# Side-chain swaps in a minibinder against cytochrome C biogenesis protein

The target was the cytochrome C biogenesis protein from Eubacteriales, or possibly one domain of it.

Target sequence: MTINVKNVKMELYVPEAYVEPIREALVRIGACRVGNYDHVVSYHSIKGTWRPLENSNPFNGAIGEICCGTEVKMEVRCPVELAESAVNTVKKIHPYEEPVINVIPLLEF

Starting binder sequence: DEDMKVYKHRDEDGEPLTAILWTKEVNGKEEIDGVVAPSENVTEKSKKKAEKFKEKVVEEFKQ

Backbone model:
């Protein structure tokens, strides 16, 4: 089987206030489209943990302490040729110093 | 063809303010195509701060 990646799944972890701005930005570059529908985003509330290390500038939490908080996980589809642009777009908007952005190749039938 | 500018600021309480401005070229002139700002939407104070920051960003662009 030859694997031809046409789209990626992007997984983003954002404060709830950033869901709409990030969706808008991604749509404007051509992501979040499925057929004749745009603004296609699935998302849900999640809990996560993190511990800021020395020399970090955390948006939330204190250096050396394990923190727990609520965020929104966004899941979007993006054409593979736009993936790098989409990642850079999210990084520009995201409030975190080191946002987690997963880019996952998709098989399509 | 469309450009995105991100404006980040911290208010006097240290809370982050963000606005995203999109522009596009229309007849050789850069025009505003959209502006959004994240807000907590939980309080009227947070919403007012976000709206005020959006207005400031738009005003500065027009200068």

All structures and binding changes described here were predicted by computer, and none was measured experimentally.

## Step 1: glycine 34 to glutamate

Swapping glycine 34 to glutamate made no appreciable difference to the calculation, and the starting binder remained the working design. In the binder's third strand, Gly34 had only grazed target Arg28. Glu34 formed a salt bridge with it but lay near the like charge of target Glu24. Binder Glu40 gained packing on target Tyr18 and Phe59, while Arg28 lost its salt bridge to binder Glu2 and its hydrogen bond to the backbone of binder Asp33. Gains and losses apparently canceled.

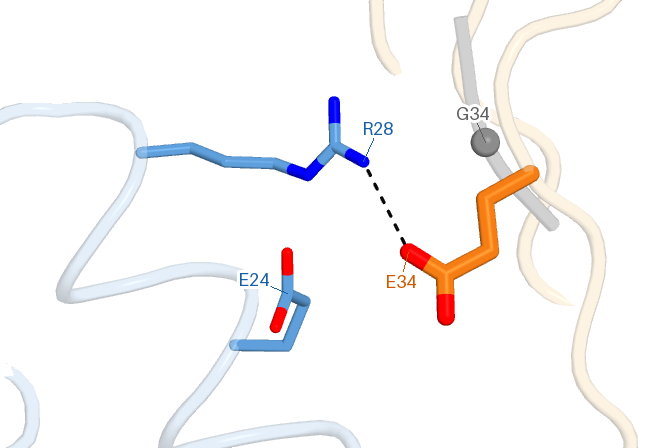
Glycine 34 to glutamate beside target Glu24 and Arg28, with the old side chain in gray, the new one in orange and target residues in blue. The close-ups each come from a single predicted structure, whose polar contacts are dashed; only those that persist from model to model count as bonds in the text.

## Step 2: isoleucine 20 to serine and valine 36 to glycine

The calculation strongly disfavored isoleucine 20 to serine combined with valine 36 to glycine. Ile20, in the binder's second strand, had rested on target Ile93, and Val36, in the third, on target Pro21. Without them, the binder could not be placed reliably. Removing two nonpolar contacts probably explained this, although their separate costs were unknown.

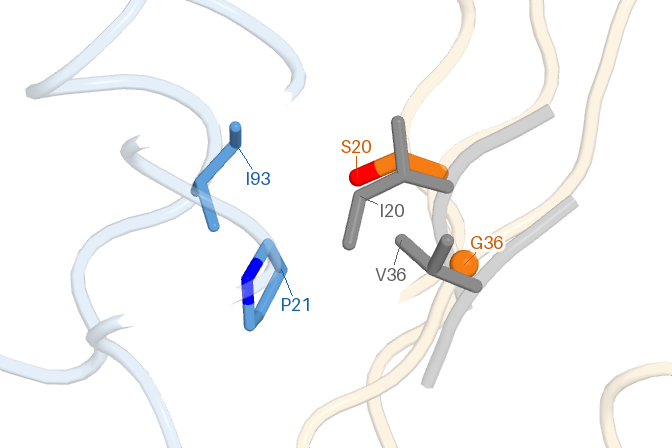
Isoleucine 20 to serine and valine 36 to glycine, with target Pro21 and Ile93.

## Step 3: glutamate 2 to lysine and isoleucine 20 to arginine

Glutamate 2 to lysine, together with isoleucine 20 to arginine, was disfavored. The binder's loop residue Glu2 had paired with target Arg28, whereas Lys2 found no stable partner. Arg20 still lay against target Ile93 but brought a charge to a nonpolar contact. Binder Val36 gained target Glu20 and Glu24, while binder Met4 lost target Thr89 and Lys92, and binder Val6 also lost Lys92. Either swap could have been responsible.

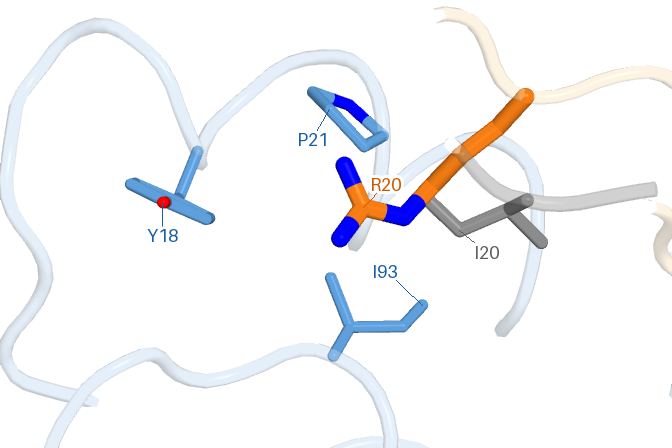
Isoleucine 20 to arginine, with target Tyr18, Pro21 and Ile93.

## Step 4: tryptophan 22 to glutamate

Tryptophan 22 to glutamate was heavily disfavored. From the binder's second strand, the indole ring had covered target Glu24, Ala25 and Arg28. The variant yielded no dependable model of the complex. Glutamate could in principle pair with Arg28, but losing the broad ring and placing an acid near Glu24 likely mattered more.

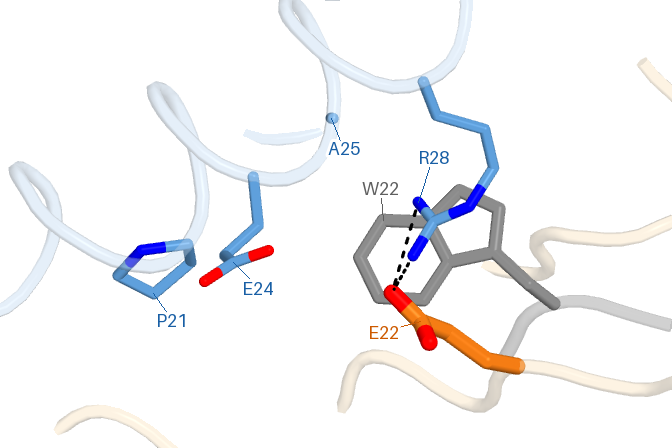
Tryptophan 22 to glutamate, with target Pro21, Glu24, Ala25 and Arg28.

## Step 5: glutamate 2 to glutamine and valine 6 to tryptophan

Pairing glutamate 2 to glutamine with valine 6 to tryptophan was disfavored by a wide margin. Glutamine removed the charge that had paired with target Arg28, and tryptophan added bulk where Val6, in the binder's first strand, had met target Lys92. Crowding was plausible, but the binding arrangement was too uncertain to confirm it or to separate the swaps.

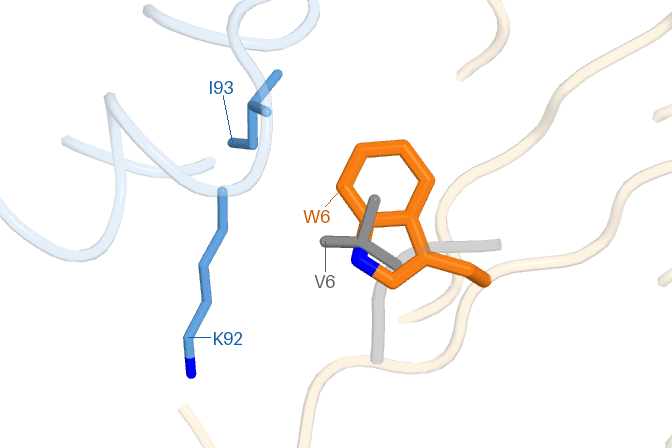
Valine 6 to tryptophan, with target Lys92 and Ile93.

## Step 6: tryptophan 22 to tyrosine

The calculation was essentially indifferent to tryptophan 22 to tyrosine, and the swap was not retained. Binder Tyr22 covered target Glu24, Ala25 and Arg28 as tryptophan had, and added a hydrogen bond to the Ala25 backbone. The backbone of binder Asp33 lost its bond to Arg28. Set beside the glutamate result, this suggested that an aromatic face was the useful feature.

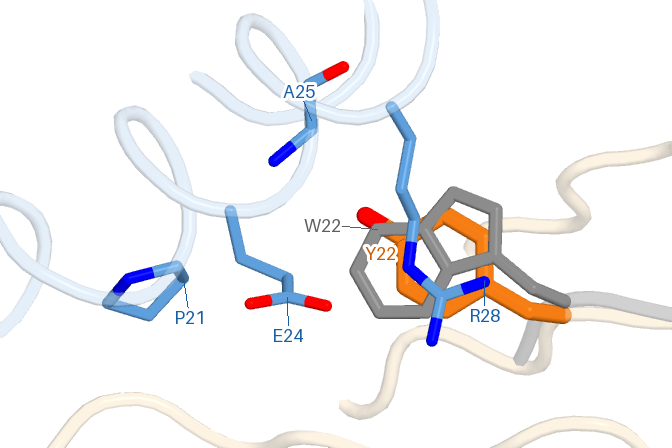
Tryptophan 22 to tyrosine, with target Pro21, Glu24, Ala25 and Arg28.

## Step 7: methionine 4 to proline and valine 6 to alanine

Methionine 4 to proline and valine 6 to alanine were jointly disfavored. In the binder's first strand, Met4 had spanned target Thr89, Lys92 and Ile93. Pro4 kept Thr89 and Ile93 but met Lys92 through a backbone hydrogen bond, and Ala6 still touched Lys92. Binder Glu40 gained target Pro15, and binder Glu2 lost its salt bridge. The shorter side chains may have packed less fully, and proline often distorts strands.

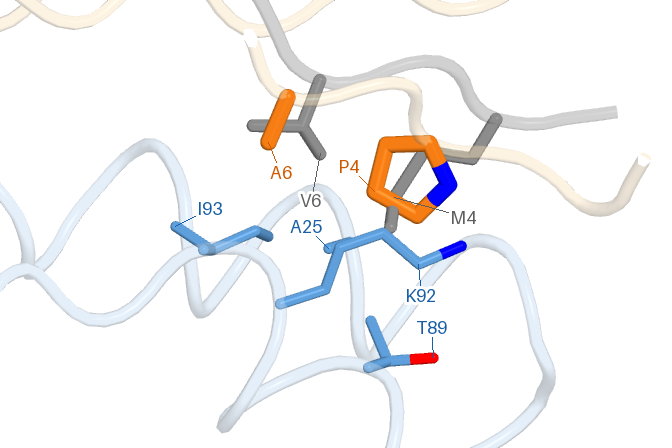
Methionine 4 to proline and valine 6 to alanine, with target Ala25, Thr89, Lys92 and Ile93.

## Step 8: serine 39 to leucine

The calculation disfavored serine 39 to leucine. Ser39, in the binder's third strand, had hardly reached target Ala17. Leu39 made a backbone-to-backbone hydrogen bond with Ala17 and packed against target Glu20 and Pro21. However, binder Lys8 lost its bond to the backbone of target His94, so the local gain may have cost fit elsewhere.

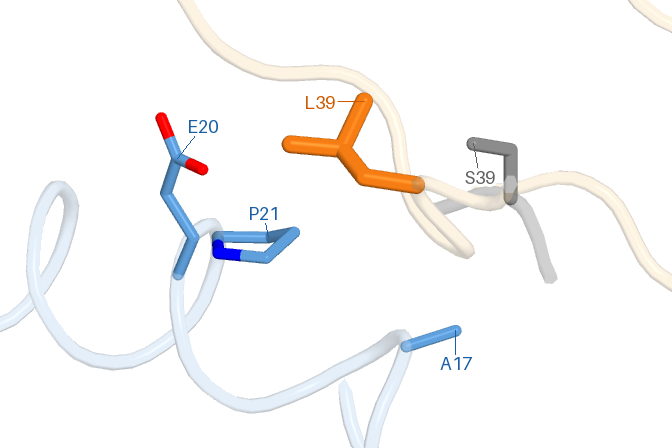
Serine 39 to leucine, with target Ala17, Glu20 and Pro21.

## Step 9: alanine 37 to lysine

Alanine 37 to lysine was sharply disfavored. Ala37, in the binder's third strand, had only brushed target Pro21, yet the lysine variant had no well-defined position on the target. So slight a contact did not explain the result. The long, charged side chain may have disturbed the binder's own packing.

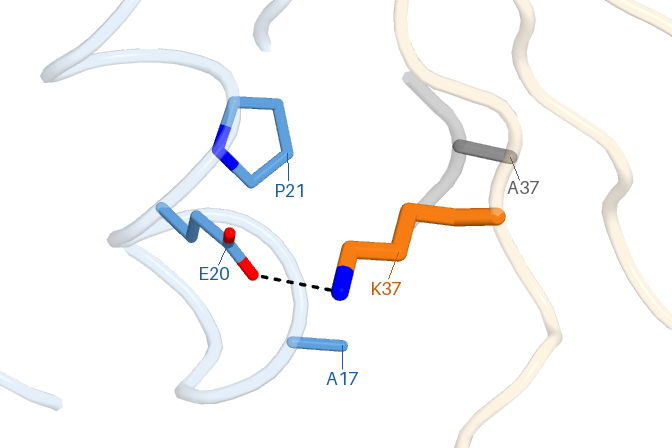
Alanine 37 to lysine, with target Ala17, Glu20 and Pro21.

## Step 10: valine 6 to glutamate and tryptophan 22 to tyrosine

Valine 6 to glutamate with tryptophan 22 to tyrosine was strongly disfavored. No reliable complex emerged to compare with the old packing of binder Val6 on target Lys92 and binder Trp22 on target Glu24, Ala25 and Arg28. Because Tyr22 alone had been neutral, Glu6 was the likely cause. Nonpolar contact with the lysine's hydrocarbon stem seemed more useful here than an opposite charge.

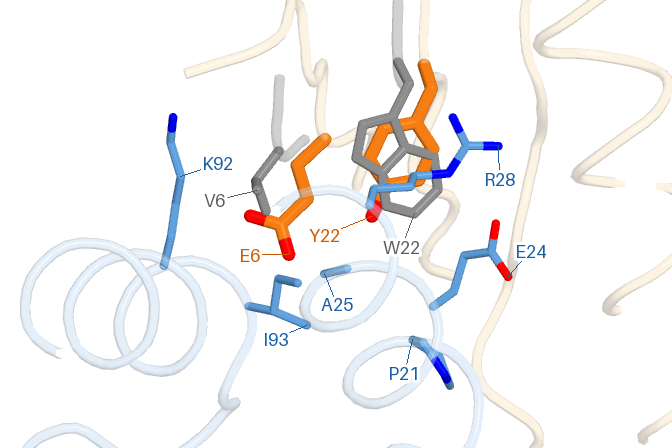
Tryptophan 22 to tyrosine and valine 6 to glutamate, with target Pro21, Glu24, Ala25, Arg28, Lys92 and Ile93.

## Step 11: glutamate 2 to arginine and glutamate 40 to leucine

Glutamate 2 to arginine plus glutamate 40 to leucine was neither favored nor disfavored, and neither swap was kept. Binder Arg2 replaced the salt bridge to target Arg28 with a like-charge approach. In another binder loop, Glu40 had skimmed target Ala17, whereas Leu40 packed on target Tyr18 and Phe59. This nonpolar gain may have offset the electrostatic loss.

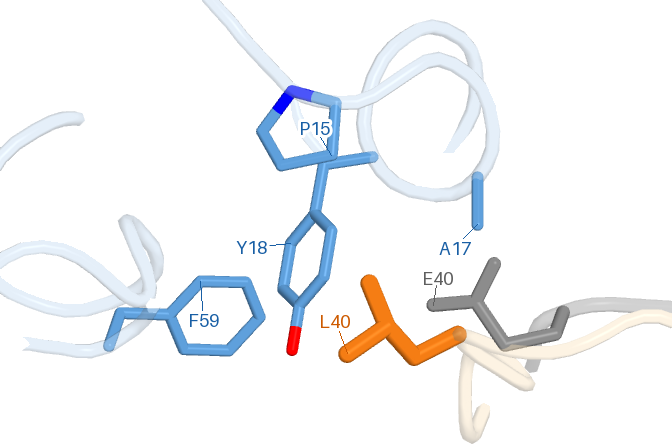
Glutamate 40 to leucine, with the old binder overlaid on the new pose and target Pro15, Ala17, Tyr18 and Phe59 shown.

## Step 12: proline 16 to phenylalanine and valine 36 to isoleucine

The calculation favored proline 16 to phenylalanine with valine 36 to isoleucine, and both entered the working design. In the binder's second strand, Phe16 met target Phe59 as proline had, now with an aromatic ring. Binder Ile36 extended valine's contact with target Pro21 to Glu20 and Glu24. Binder Ile20 also reached Pro21, and binder Glu40 reached Phe59. Fuller packing probably accounted for the gain, which could not be assigned to either swap alone.

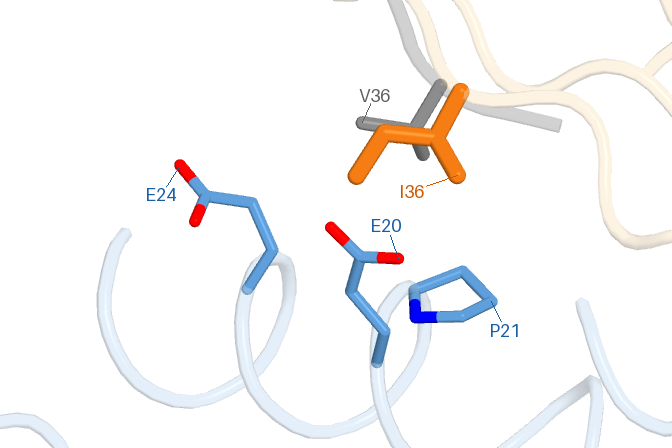
Valine 36 to isoleucine, with target Glu20, Pro21 and Glu24.

## Step 13: threonine 18 to valine and proline 38 to tyrosine

Relative to the new working design, threonine 18 to valine with proline 38 to tyrosine was heavily disfavored. In the binder's second strand, Val18 kept threonine's packing on target Tyr18 but lost its hydrogen bond. In the third, Pro38 had touched target Ala17, Tyr18 and Pro21, whereas Tyr38 retained only Pro21. Binder Glu2 and Asp33 each lost a contact with target Arg28, and binder Ile36 lost target Glu20. The fit appeared to have loosened broadly, through either swap or both.

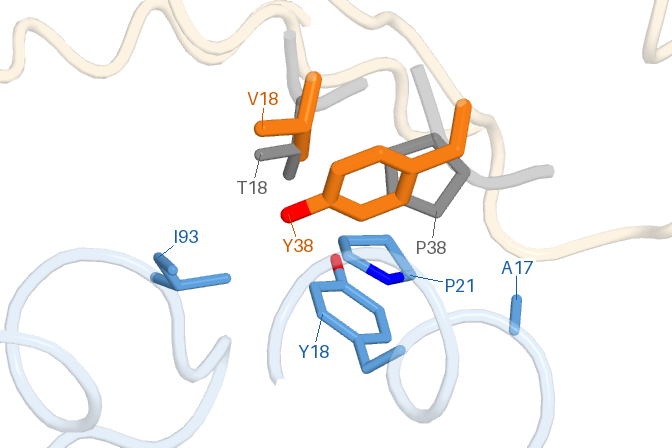
Proline 38 to tyrosine and threonine 18 to valine, with target Ala17, Tyr18, Pro21 and Ile93.

## Step 14: isoleucine 20 to methionine

Isoleucine 20 to methionine was disfavored by a large margin. Binder Met20 touched target Pro21 and Ile93 just as isoleucine had, so the contacts offered no explanation. Isoleucine's compact, branched shape may have suited the strand and this patch better, consistent with the disfavored serine and arginine variants.

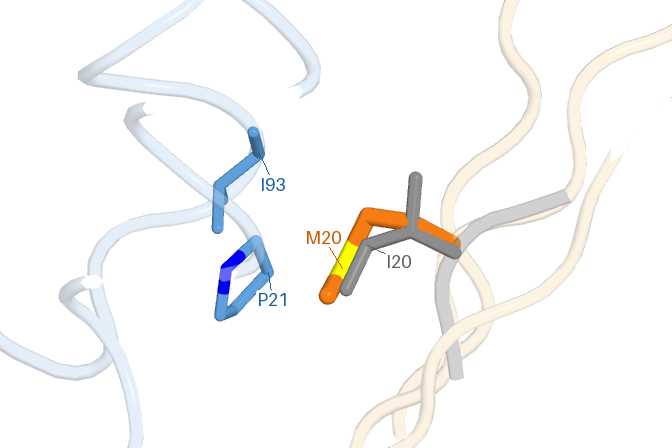
Isoleucine 20 to methionine, with target Pro21 and Ile93.

## Step 15: lysine 8 to tyrosine

Lysine 8 to tyrosine was disfavored by the calculation. From the binder's first strand, Lys8 had hydrogen-bonded to the backbone of target Lys92 and His94. Tyr8 bonded to the backbone of Lys92 and Ile93 instead. A flexible, charged amine probably suited the carbonyls at this helix end better than a neutral hydroxyl on a rigid ring.

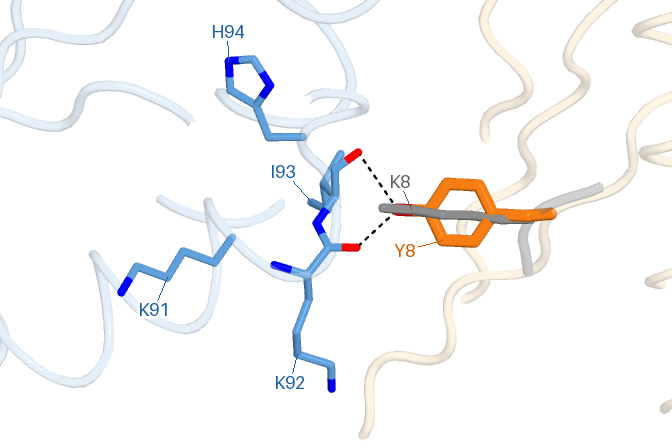
Lysine 8 to tyrosine, with target Lys91, Lys92, Ile93 and His94.

## Step 16: methionine 4 to phenylalanine and isoleucine 36 to serine

The calculation strongly disfavored methionine 4 to phenylalanine with isoleucine 36 to serine. Binder Phe4 kept methionine's partners, target Thr89, Lys92 and Ile93. Binder Ser36 gave up target Glu20 and Glu24 and scarcely reached Pro21. Binder Glu2 lost target Arg28, and binder Ile20 lost Pro21. The thinner packing at position 36 was a plausible cause, though an effect of Phe4 could not be excluded.

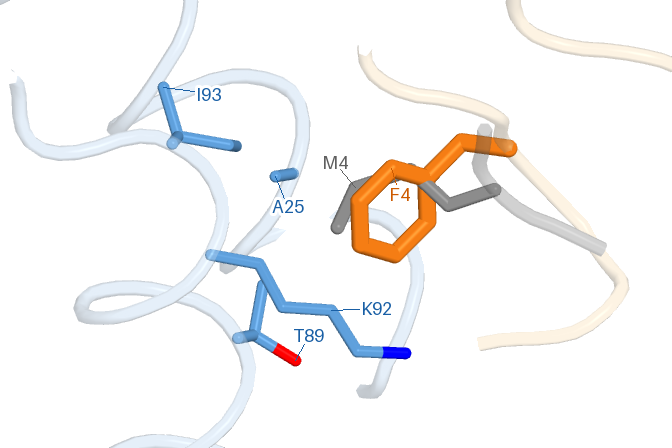
Methionine 4 to phenylalanine, with target Ala25, Thr89, Lys92 and Ile93.

## Step 17: glutamate 2 to valine

Glutamate 2 to valine was disfavored. Binder Glu2 had both packed against target Arg28 and formed a salt bridge with it, whereas Val2 made only glancing contact. Binder Ile20 also slipped off target Pro21. The charge pair therefore seemed useful, although the neutral results with Glu34 and with Arg2 plus Leu40 suggested that other contacts could compensate for it.

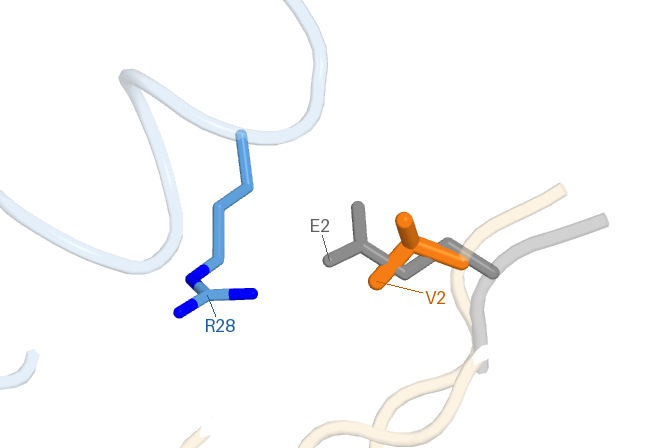
Glutamate 2 to valine, with target Arg28.

## Step 18: proline 38 to phenylalanine

The calculation favored proline 38 to phenylalanine, which joined the working design. Binder Phe38 kept proline's partners, target Ala17, Tyr18 and Pro21, and binder Val42 gained Ala17. The larger nonpolar surface apparently outweighed the loss of binder Thr18's hydrogen bond and packing with target Tyr18, and of binder Ile20's contact with Pro21. Ring size alone was thus unlikely to explain the earlier Tyr38 result, which may have reflected its hydroxyl or the accompanying Val18.

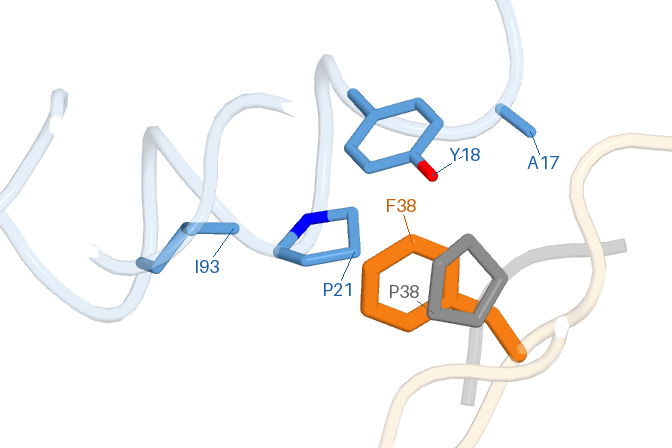
Proline 38 to phenylalanine, with target Ala17, Tyr18, Pro21 and Ile93.

## Step 19: methionine 4 to lysine

Methionine 4 to lysine was disfavored. Binder Lys4 packed on and hydrogen-bonded to target Thr89 but gave up methionine's contacts with target Lys92 and Ile93. The backbone of binder Asp1 gained a bond to Lys92, while binder Glu2 lost its salt bridge and binder Phe38 lost target Ala17. The new polar bonds apparently did not make up for these losses.

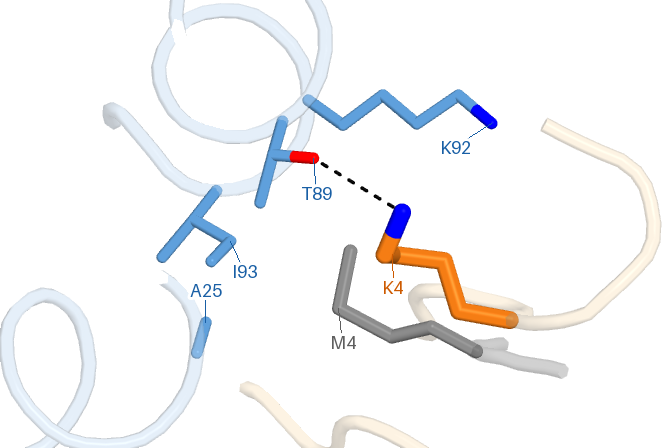
Methionine 4 to lysine, with target Ala25, Thr89, Lys92 and Ile93.

## The final design

The best design carried proline 16 to phenylalanine, valine 36 to isoleucine and proline 38 to phenylalanine. The calculation favored it strongly over the starting binder, and its interface was predicted with confidence.

Final binder sequence: DEDMKVYKHRDEDGEFLTAILWTKEVNGKEEIDGVIAFSENVTEKSKKKAEKFKEKVVEEFKQ

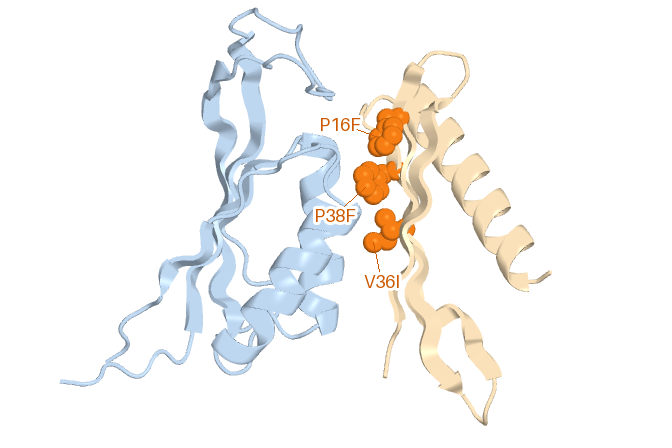
The final complex, with the target in pale blue, the binder in pale orange and side chains that differ from the start as orange spheres.

## What the predictions favored at this target

The predictions favored well-fitted nonpolar side chains along the binder's strands. Binder Phe38 covered target Ala17, Tyr18 and Pro21, assisted by binder Val42 at Ala17. Binder Ile36 lay on target Pro21 and Glu24, and binder Phe16 on target Phe59, although these two were only tested together. Around target Thr89, Lys92 and Ile93, the preferred binder residues were methionine at 4, valine at 6 and isoleucine at 20, where even methionine was a poor substitute. Position 22 appeared to need an aromatic ring over target Ala25 and Arg28, either tryptophan or tyrosine.

Polar contacts complemented this packing. Binder Glu2 and Asp33 formed salt bridges with target Arg28, and lysine was preferred to tyrosine at binder position 8, facing the backbone of target Lys92 and His94.

The predictions argued against charges at binder positions 4, 6, 20 and 22, against lysine at 37 and against leucine at 39. Combinations that shrank positions 20 or 36, or put tryptophan at 6, were also disfavored. An added contact or hydrogen bond was not sufficient in itself, and the favored designs enlarged nonpolar side chains that already touched the target.